Client: What surface does this minibinder cover?

Consultant: A mostly helical face of an SCP1.201-like deaminase from Saccharopolyspora, rich in alanine, leucine and valine, with scattered acidic residues. All structures and outcomes here are computed predictions, with no assay behind them.

Client: The target sequence is: MAAVVGSTSGSAPQPVPPRRGTCHAIRRGELQEGDGVSAVGDLDQALAQVVDRITAALGLLTAAQDACDEAGEVLGFALEGTADPVALEVLAAVEPTSDELIHAYQAATCVIELITTYRRGLEVQQAVDKTPRSVAHPSTAGRIPTDAAHDRRWVEQIRKRLPRWEGGQTTGFGYDRDGTEFRITSGREDISESARLTLHNSDRFTPHSDRGAPTMITHVETKYAQMMREAGQTYGVIVLNNAVCNMDTGCGAAVRAILPLGSVLVVWQPGATKPIEINGEARP

The starting binder is: MAKKLSKKEEKELKKKEKKEAKSFPLNIKYIREAMKKGDAEALWLFIKYYIQGKALEKVGDDEEQQDELMDVLFPVMMKFDERIEEALK

The predicted pose of the binder on its target:
């Protein structure tokens, strides 16, 4: 219930985003009229509710994916050795169903990322208006520890600043070539398309789908690997609030195919006492 | 293919699918019995309701979350049915 009580029409209008590709225009909306804290706050609150609903859907999609995988395993075991063509066709239909759920999951994470990015723009604008940048930089911002692969105390400090993962997008803190900390979240961005092209052109990556749009290009570690590649950064550390997906055939394979030979990405998962180290395999 | 469903028909079908999935036997020996009889429909229904029933178990007892799960699963299971129908031609 948008309580647009018709007194002033300040809410930029229609909550329906008319065109998906124009989030920048919406974000830049100087509300021409009725611009008050309440108008921006109402929009932000509505967007928060949309994110909450989509995040809940991610949990449901995960449950559905797990159920599909279990069904395939149970039937594969029960039907072992069968030559019945009907049984084999039913079993063969399970994997494409799981793939569709994976694709829906990733579309949903992409939407969450777009909305979250827009909302962060609203927060930055309000913070600038209220106080001098009291949170501009943590005291440790701007440096990768020389022993980040073993510095558990530092990692625990970074973990305290990560949001708790609740079934939605993954968030991480990464570090650029200068050691400057930045926050990165899962979801499709321009860097994801760059990663897709890198993987498509790689002789070291075999996509799971003939469509050539591997699902891991929206993942934080894959996006960070592509950022490292484009910046010529040969050592990177990222601290995540969620577990990395399959290291043999998923994000690990993608990262190895993106990062040049000699490059290393150190990934700290939640609760882990040791990081995962991924060595690049890409050739020039 | 199945004709387009009205919103009311779709809602009723989702309720039926949820009820069937919650009561469907999740015992793999049921599948071996269906194989002995060559009962392709039994195999199809087993997989269909096994997926939905297991997903409902993972969500838990919250009826609202179960209904939301069915909203997610319904179009996916319609495509599952379409794939099998095409494959069995």
């Amino acid at each position: 219930m948008a309580a647009v009580v018709g007194s002033t029409s300040g809410s930029a209008p229609q909550p329906v985003p008319p065109r998906r590709g124009t989030c920048h225009a919406i974000r830049r909306g100087e509300l021409q009229e009725g611009d008050g804290v309440s108008a921006v706050g109402d929009l932000d609150q509505a967007l928060a509710q949309v994110v909450d609903r989509i995040t809940a859907a991610l949990g449901l999609l995960t449950a559905a994916q797990d159920a599909c995988d279990e069904a395939g395993e149970v039937l594969g075991f029960a039907l072992e050795g069968t030559a019945d063509p009907v049984a084999l066709e039913v079993l063969a239909a399970v994997e494409p169903t799981s793939d569709e759920l994976i694709h829906a999951y990733q579309a949903a994470t992409c939407v969450i990322e777009l909305i979250t990015t827009y909302r962060r723009g609203l927060e930055v604008q309000q913070a600038v208006d209220k106080t001098p940048r009291s949170v501009a930089h943590p005291s440790t911002a701007g440096r990768i520890p020389t022993d980040a692969a073993h510095d558990r105390r530092w990692v625990e400090q970074i973990r305290k600043r990560l949001p708790r993962w609740e079934g939605g997008q993954t968030t991480g803190f990464g570090y650029d070539r200068d050691g400057t900390e930045f926050r990165i979240t899962s979801g499709r961005e321009d860097i994801s398309e760059s990663a897709r092209l890198t993987l498509h052109n790689s002789d070291r990556f075999t996509p799971h789908s003939d469509r050539g749009a591997p699902t891991m290009i929206t993942h934080v570690e894959t996006k960070y690997a592509q950022m490292m590649r484009e910046a010529g950064q040969t050592y990177g550390v990222i601290v995540l609030n969620n577990a990395v997906c399959n290291m043999d055939t998923g994000c690990g394979a993608a990262v190895r195919a993106i990062l040049p030979l000699g490059s290393v990405l150190v990934v700290w998962q939640p609760g882990a006492t040791k990081p995962i180290e991924i060595n690049g395999e890409a050739r020039p | 293919m199945a004709k387009k469903l009205s919103k009311k028909e779709e809602k009723e079908l989702k309720k039926k699918e949820k009820k069937e999935a919650k009561s469907f036997p999740l015992n793999i020996k049921y599948i071996r019995e269906a194989m002995k009889k060559g009962d392709a429909e039994a195999l199809w229904l087993f997989i269909k309701y096994y997926i939905q029933g297991k997903a409902l178990e993972k969500v838990g007892d919250d009826e609202e979350q179960q209904d939301e799960l069915m909203d997610v699963l319904f179009p996916v299971m319609m495509k599952f049915d379409e794939r099998i129908e095409e494959a069995l031609k």

Does swapping binder phenylalanine 80 to alanine, in helix 4, raise, lower or preserve binding?

Consultant: The start has no reliable pose, so Phe80's contacts are unknown. The swap lowers predicted binding. The variant cannot be placed either, leaving no structural explanation. The start remains the parent, the best design so far.

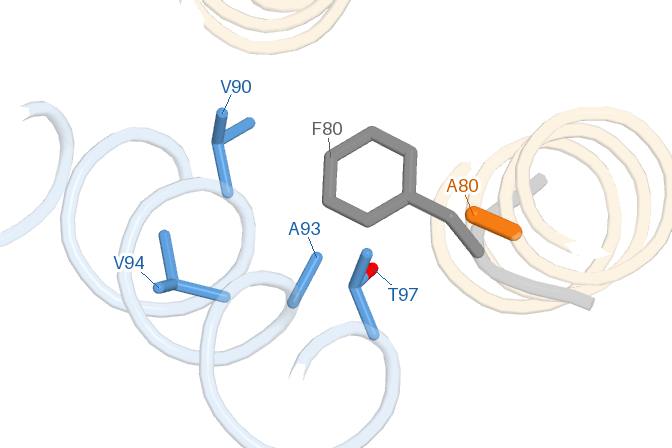
Phenylalanine 80 to alanine, with the old side chain gray, the new one orange, and target Val90, Ala93, Val94 and Thr97 blue. Each close-up shows one of several predicted models, with close polar atoms joined by dashes; the text counts only contacts that most of the models share.

Client: Do methionine 35 to asparagine, in helix 2, and isoleucine 84 to valine, in helix 4, compromise recognition?

Consultant: The old contacts are again unknown. Predicted recognition improves greatly, and this becomes the parent. Binder Asn35 rests against target Leu79, while binder Val84 grazes target Val90 and Ala93. This step alone cannot divide the credit.

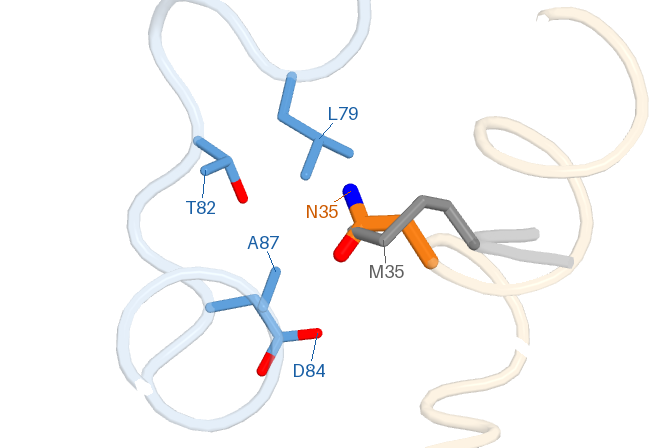
Methionine 35 to asparagine, beside target Leu79, Thr82, Asp84 and Ala87.

Client: Do leucine 43 to phenylalanine, in helix 3, and leucine 73 to alanine, in helix 4, reduce affinity?

Consultant: Binder Leu43 sits on target Ala87 and Val90, and binder Leu73 on target Ala64. Predicted affinity drops sharply, and no dependable pose remains. Crowding at the first site or lost packing at the second could be responsible.

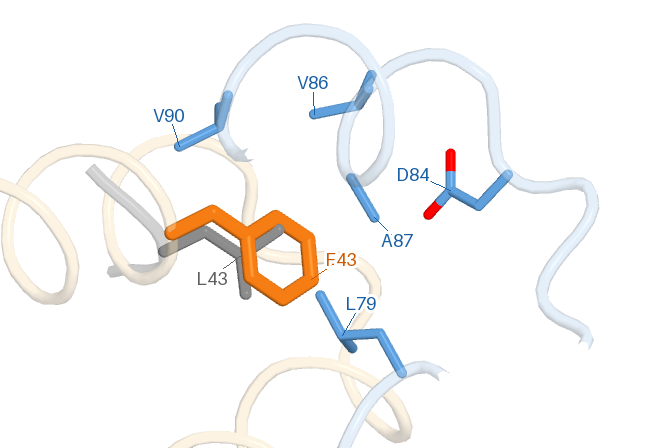
Leucine 43 to phenylalanine, overlaid on the parent's pose near target Leu79, Ala87 and Val90.

Client: What happens to binding with asparagine 35 to methionine plus glutamate 68 to alanine, in helix 4?

Consultant: Binder Asn35 touches target Leu79, and binder Glu68 forms a salt bridge with target Arg53. The pair lowers modelled binding. The methionine reaches target Leu79 and Ala87, while the alanine loses the bridge and only brushes target Leu60. Either swap might carry the cost.

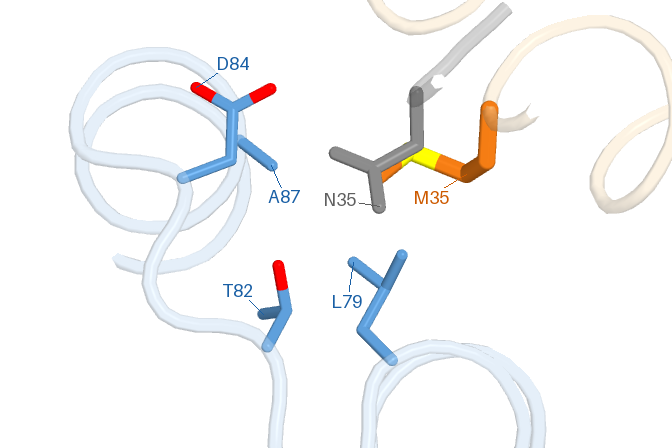
Asparagine 35 to methionine, near target Leu79, Thr82, Asp84 and Ala87.

Client: Is recognition compromised by isoleucine 31 to arginine, in helix 2, with isoleucine 47 to valine, in helix 3?

Consultant: Both isoleucines contact target Leu75; the first also meets target Leu79, the second target Val90. Yes, predicted recognition suffers. The arginine trades target Leu79 for Ala78, the valine keeps its partners, and binder Lys58 leaves target Ala67. A charge may suit this oily patch poorly.

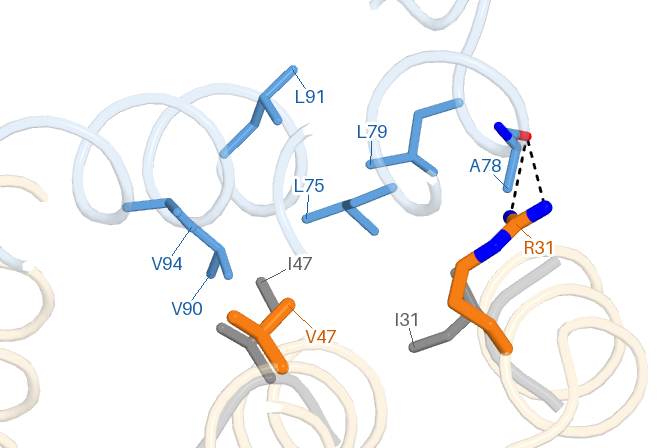
Isoleucine 31 to arginine and isoleucine 47 to valine, with target Leu75, Ala78, Leu79 and Val90.

Client: Does asparagine 35 to methionine alone reduce affinity?

Consultant: The asparagine lies against target Leu79. Yes, computed affinity falls steeply, although methionine keeps that contact and adds target Ala87. This isolates binder Asn35 as important and suggests it contributed to the earlier gain. The contacts do not explain why.

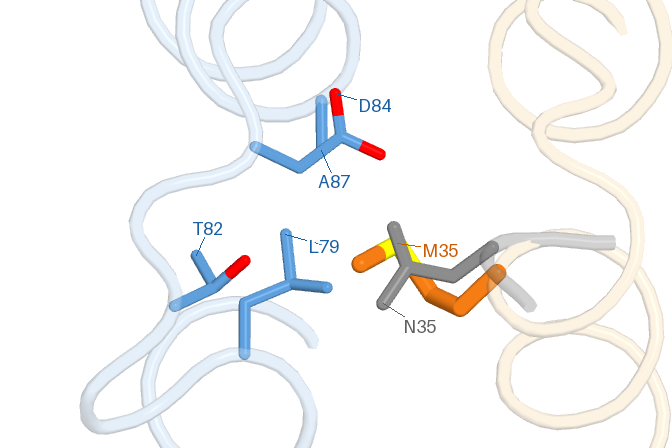
Asparagine 35 to methionine, with the parent overlaid on the new pose near target Leu79 and Ala87.

Client: Do isoleucine 31 to glutamine and lysine 58 to glutamine raise, lower or preserve binding?

Consultant: Binder Ile31 covers target Leu75 and Leu79. Binder Lys58, in helix 3, lies along target Ala63, Asp66 and Ala67 and pairs with target Glu70. Predicted binding is much lower, with no trustworthy pose. Losing both hydrophobic packing and a salt bridge is a plausible cause.

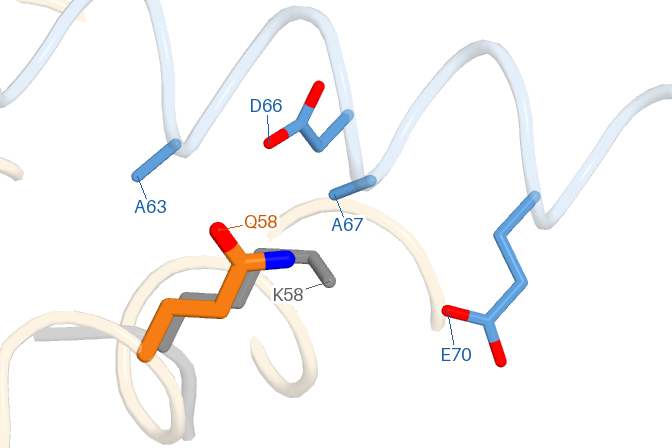
Lysine 58 to glutamine, with target Ala63, Asp66, Ala67 and Glu70.

Client: Do leucine 43 to glycine and lysine 54 to glutamine, both in helix 3, compromise recognition?

Consultant: The leucine meets target Ala87 and Val90, the lysine target Ala67. Yes, modelled recognition is badly compromised, and the binder's placement becomes uncertain. Glycine removes a side chain and tends to loosen helices, though the glutamine may also contribute.

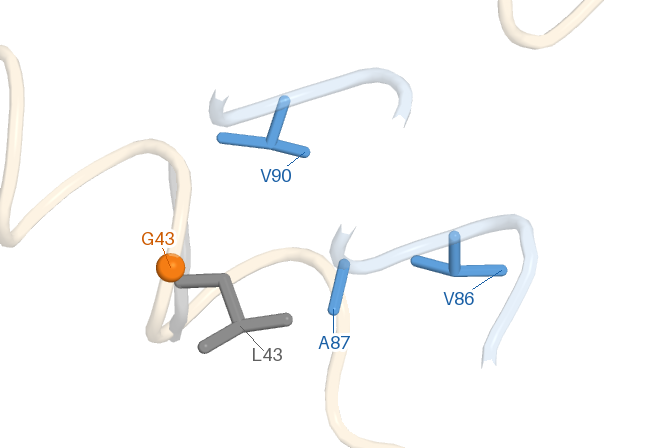
Leucine 43 to glycine, overlaid on the parent's pose beside target Val86, Ala87 and Val90.

Client: Does glycine 38 to asparagine reduce affinity?

Consultant: That glycine sits in a binder loop, just reaching target Asp84. Yes, expected affinity is far lower. Asparagine touches the same residue as lightly, while binder Ile31 gains target Ala78 and binder Val59 gains target Leu60. Those contacts do not explain the loss; perhaps the loop needs a backbone shape that glycine adopts more easily.

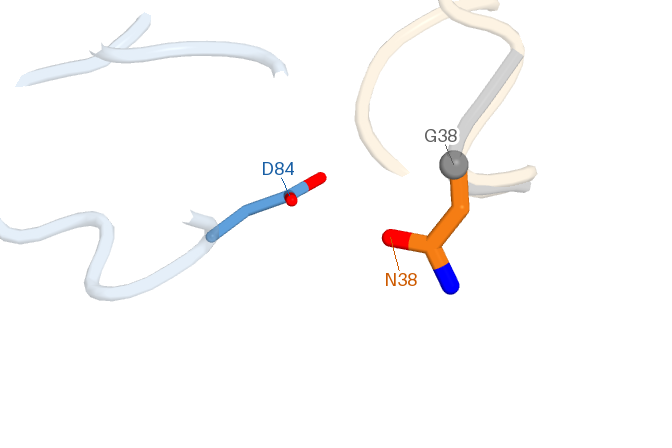
Glycine 38 to asparagine beside target Asp84, with the parent overlaid on the new pose.

Client: How does binding respond to leucine 43 to tyrosine with valine 76 to phenylalanine, in helix 4?

Consultant: The leucine contacts target Ala87 and Val90, the valine target Leu101. Predicted binding rises, making this the parent. Those contacts persist, with tyrosine adding target Leu79 and phenylalanine adding target Glu100 and Ala104. Binder Ile31 and Ile47 gain target Ala78 and Ala71 respectively, while binder Lys58 loses target Ala67. The rings probably cover more surface, but neither is tested alone.

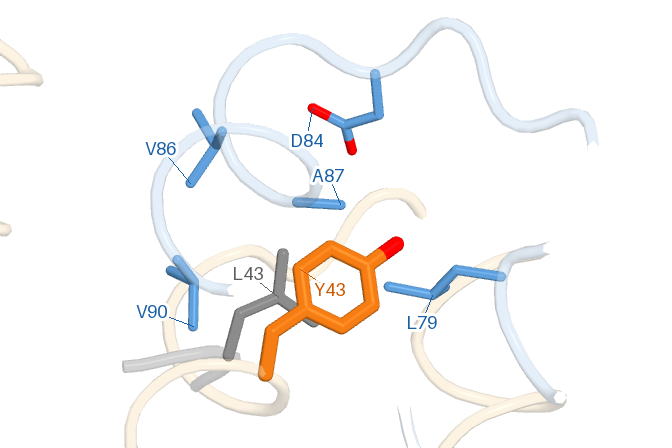
Leucine 43 to tyrosine, with target Leu79, Ala87 and Val90.

Client: Is recognition compromised by serine 23 to alanine, in helix 1, and isoleucine 28 to leucine, in helix 2?

Consultant: The serine has no lasting target contact; the isoleucine leans on target Phe77 and Ala78. No, predicted recognition is about the same, so the parent stays. The alanine makes no steady contact either, and the leucine only skims target Ala78, suggesting some tolerance here.

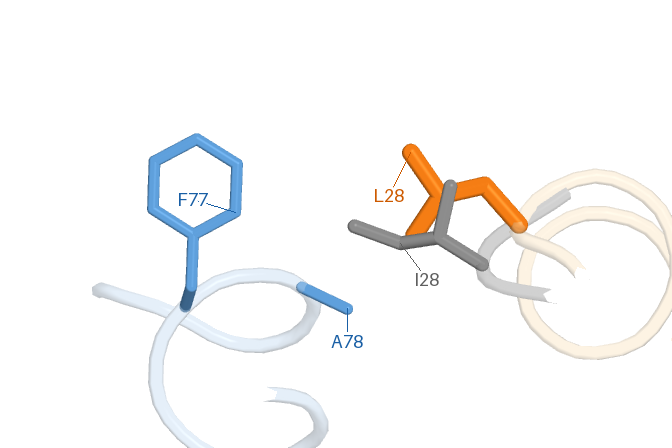
Isoleucine 28 to leucine, beside target Phe77 and Ala78.

Client: Does alanine 55 to valine, in helix 3, reduce affinity?

Consultant: The alanine lightly touches target Ala63, Ala64 and Ala67. No, computed affinity stays roughly as is, and the parent is kept. Valine presses on target Leu60, Ala63 and Ala64. Binder Phe46, Ile51 and Phe76 also gain contacts, but binder Leu73 loses target Ala64, so packing may simply be redistributed.

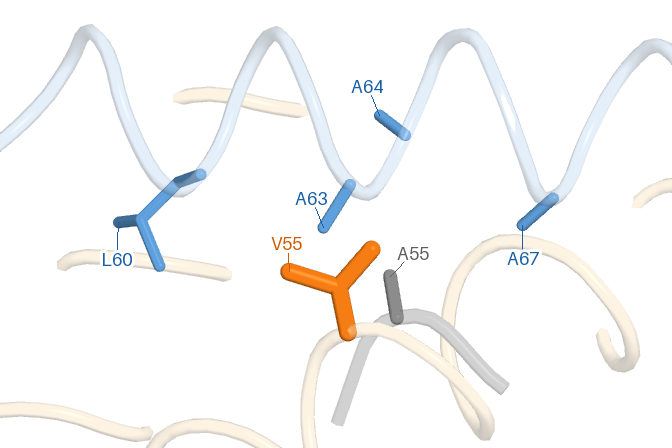
Alanine 55 to valine, with target Leu60, Ala63, Ala64 and Ala67.

Client: Do isoleucine 47 to asparagine and tyrosine 50 to phenylalanine, in helix 3, raise, lower or preserve binding?

Consultant: The isoleucine nestles among target Ala71, Leu75, Val90 and Val94; the tyrosine covers target Glu70, Ala71 and Val74. This step lowers predicted binding greatly. Phenylalanine keeps the tyrosine's partners and binder Tyr43 adds target Val86, but asparagine scarcely reaches its neighbors. An amide in a hydrophobic hollow is a likely cost, though the lost hydroxyl could matter too.

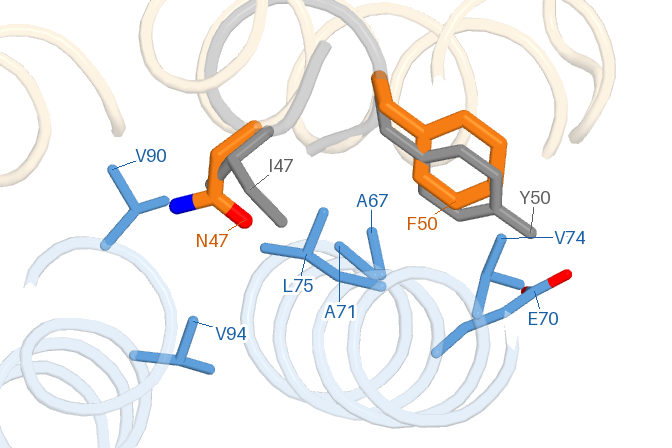
Isoleucine 47 to asparagine and tyrosine 50 to phenylalanine, with target Glu70, Ala71, Val74, Leu75 and Val90.

Client: Does isoleucine 47 to alanine compromise recognition?

Consultant: The isoleucine occupies that same hollow. No, predicted recognition improves, and the swap is kept. Alanine only brushes target Leu75 and Val90; binder Lys58 regains target Ala67, and binder Ile31 loses target Leu79. A small, nonpolar, helix-favoring residue may let the helices settle better, though the contacts alone do not establish that.

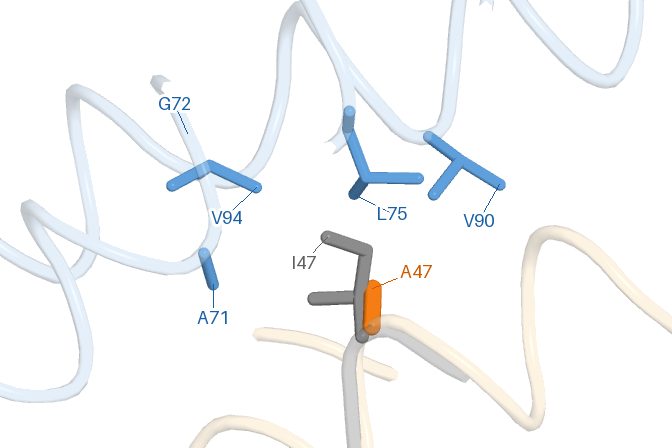
Isoleucine 47 to alanine, with target Ala71, Leu75, Val90 and Val94.

Client: Which design is best overall?

Consultant: That one, predicted to bind far better than the start, with a confidently modelled interface. It carries Asn35, Tyr43, Ala47, Phe76 and Val84: MAKKLSKKEEKELKKKEKKEAKSFPLNIKYIREANKKGDAEAYWLFAKYYIQGKALEKVGDDEEQQDELMDVLFPFMMKFDERVEEALK

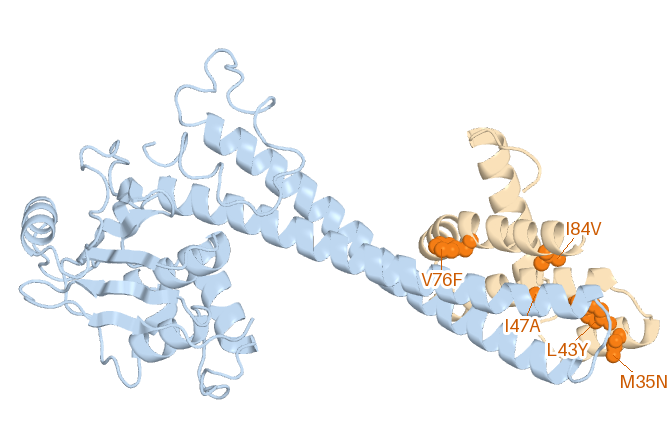
The final complex, with the target pale blue, the binder pale orange and side chains differing from the start as orange spheres.

Client: What does this target want from a binder?

Consultant: The predictions favor a broad hydrophobic face, mainly on binder helices 3 and 4. Aromatic Tyr43, Phe46, Tyr50, Phe76 and Phe80 carry it alongside aliphatic Ile31, Ile51, Leu69, Val72 and Leu73. Positive charges complement it: binder Lys58 pairs with target Glu70, and binder Lys79 and Arg83 with target Glu100. Many of these roles rest on modelled contacts or paired swaps.

Single swaps favor asparagine at binder position 35, glycine at 38, alanine at 47 and phenylalanine at 80. The predictions argue against methionine at 35, asparagine at 38 and alanine at 80, and, less certainly, against polar residues at 31 or 47, stripping the side chains at 43 or 73, and neutralizing the binder's interface lysines.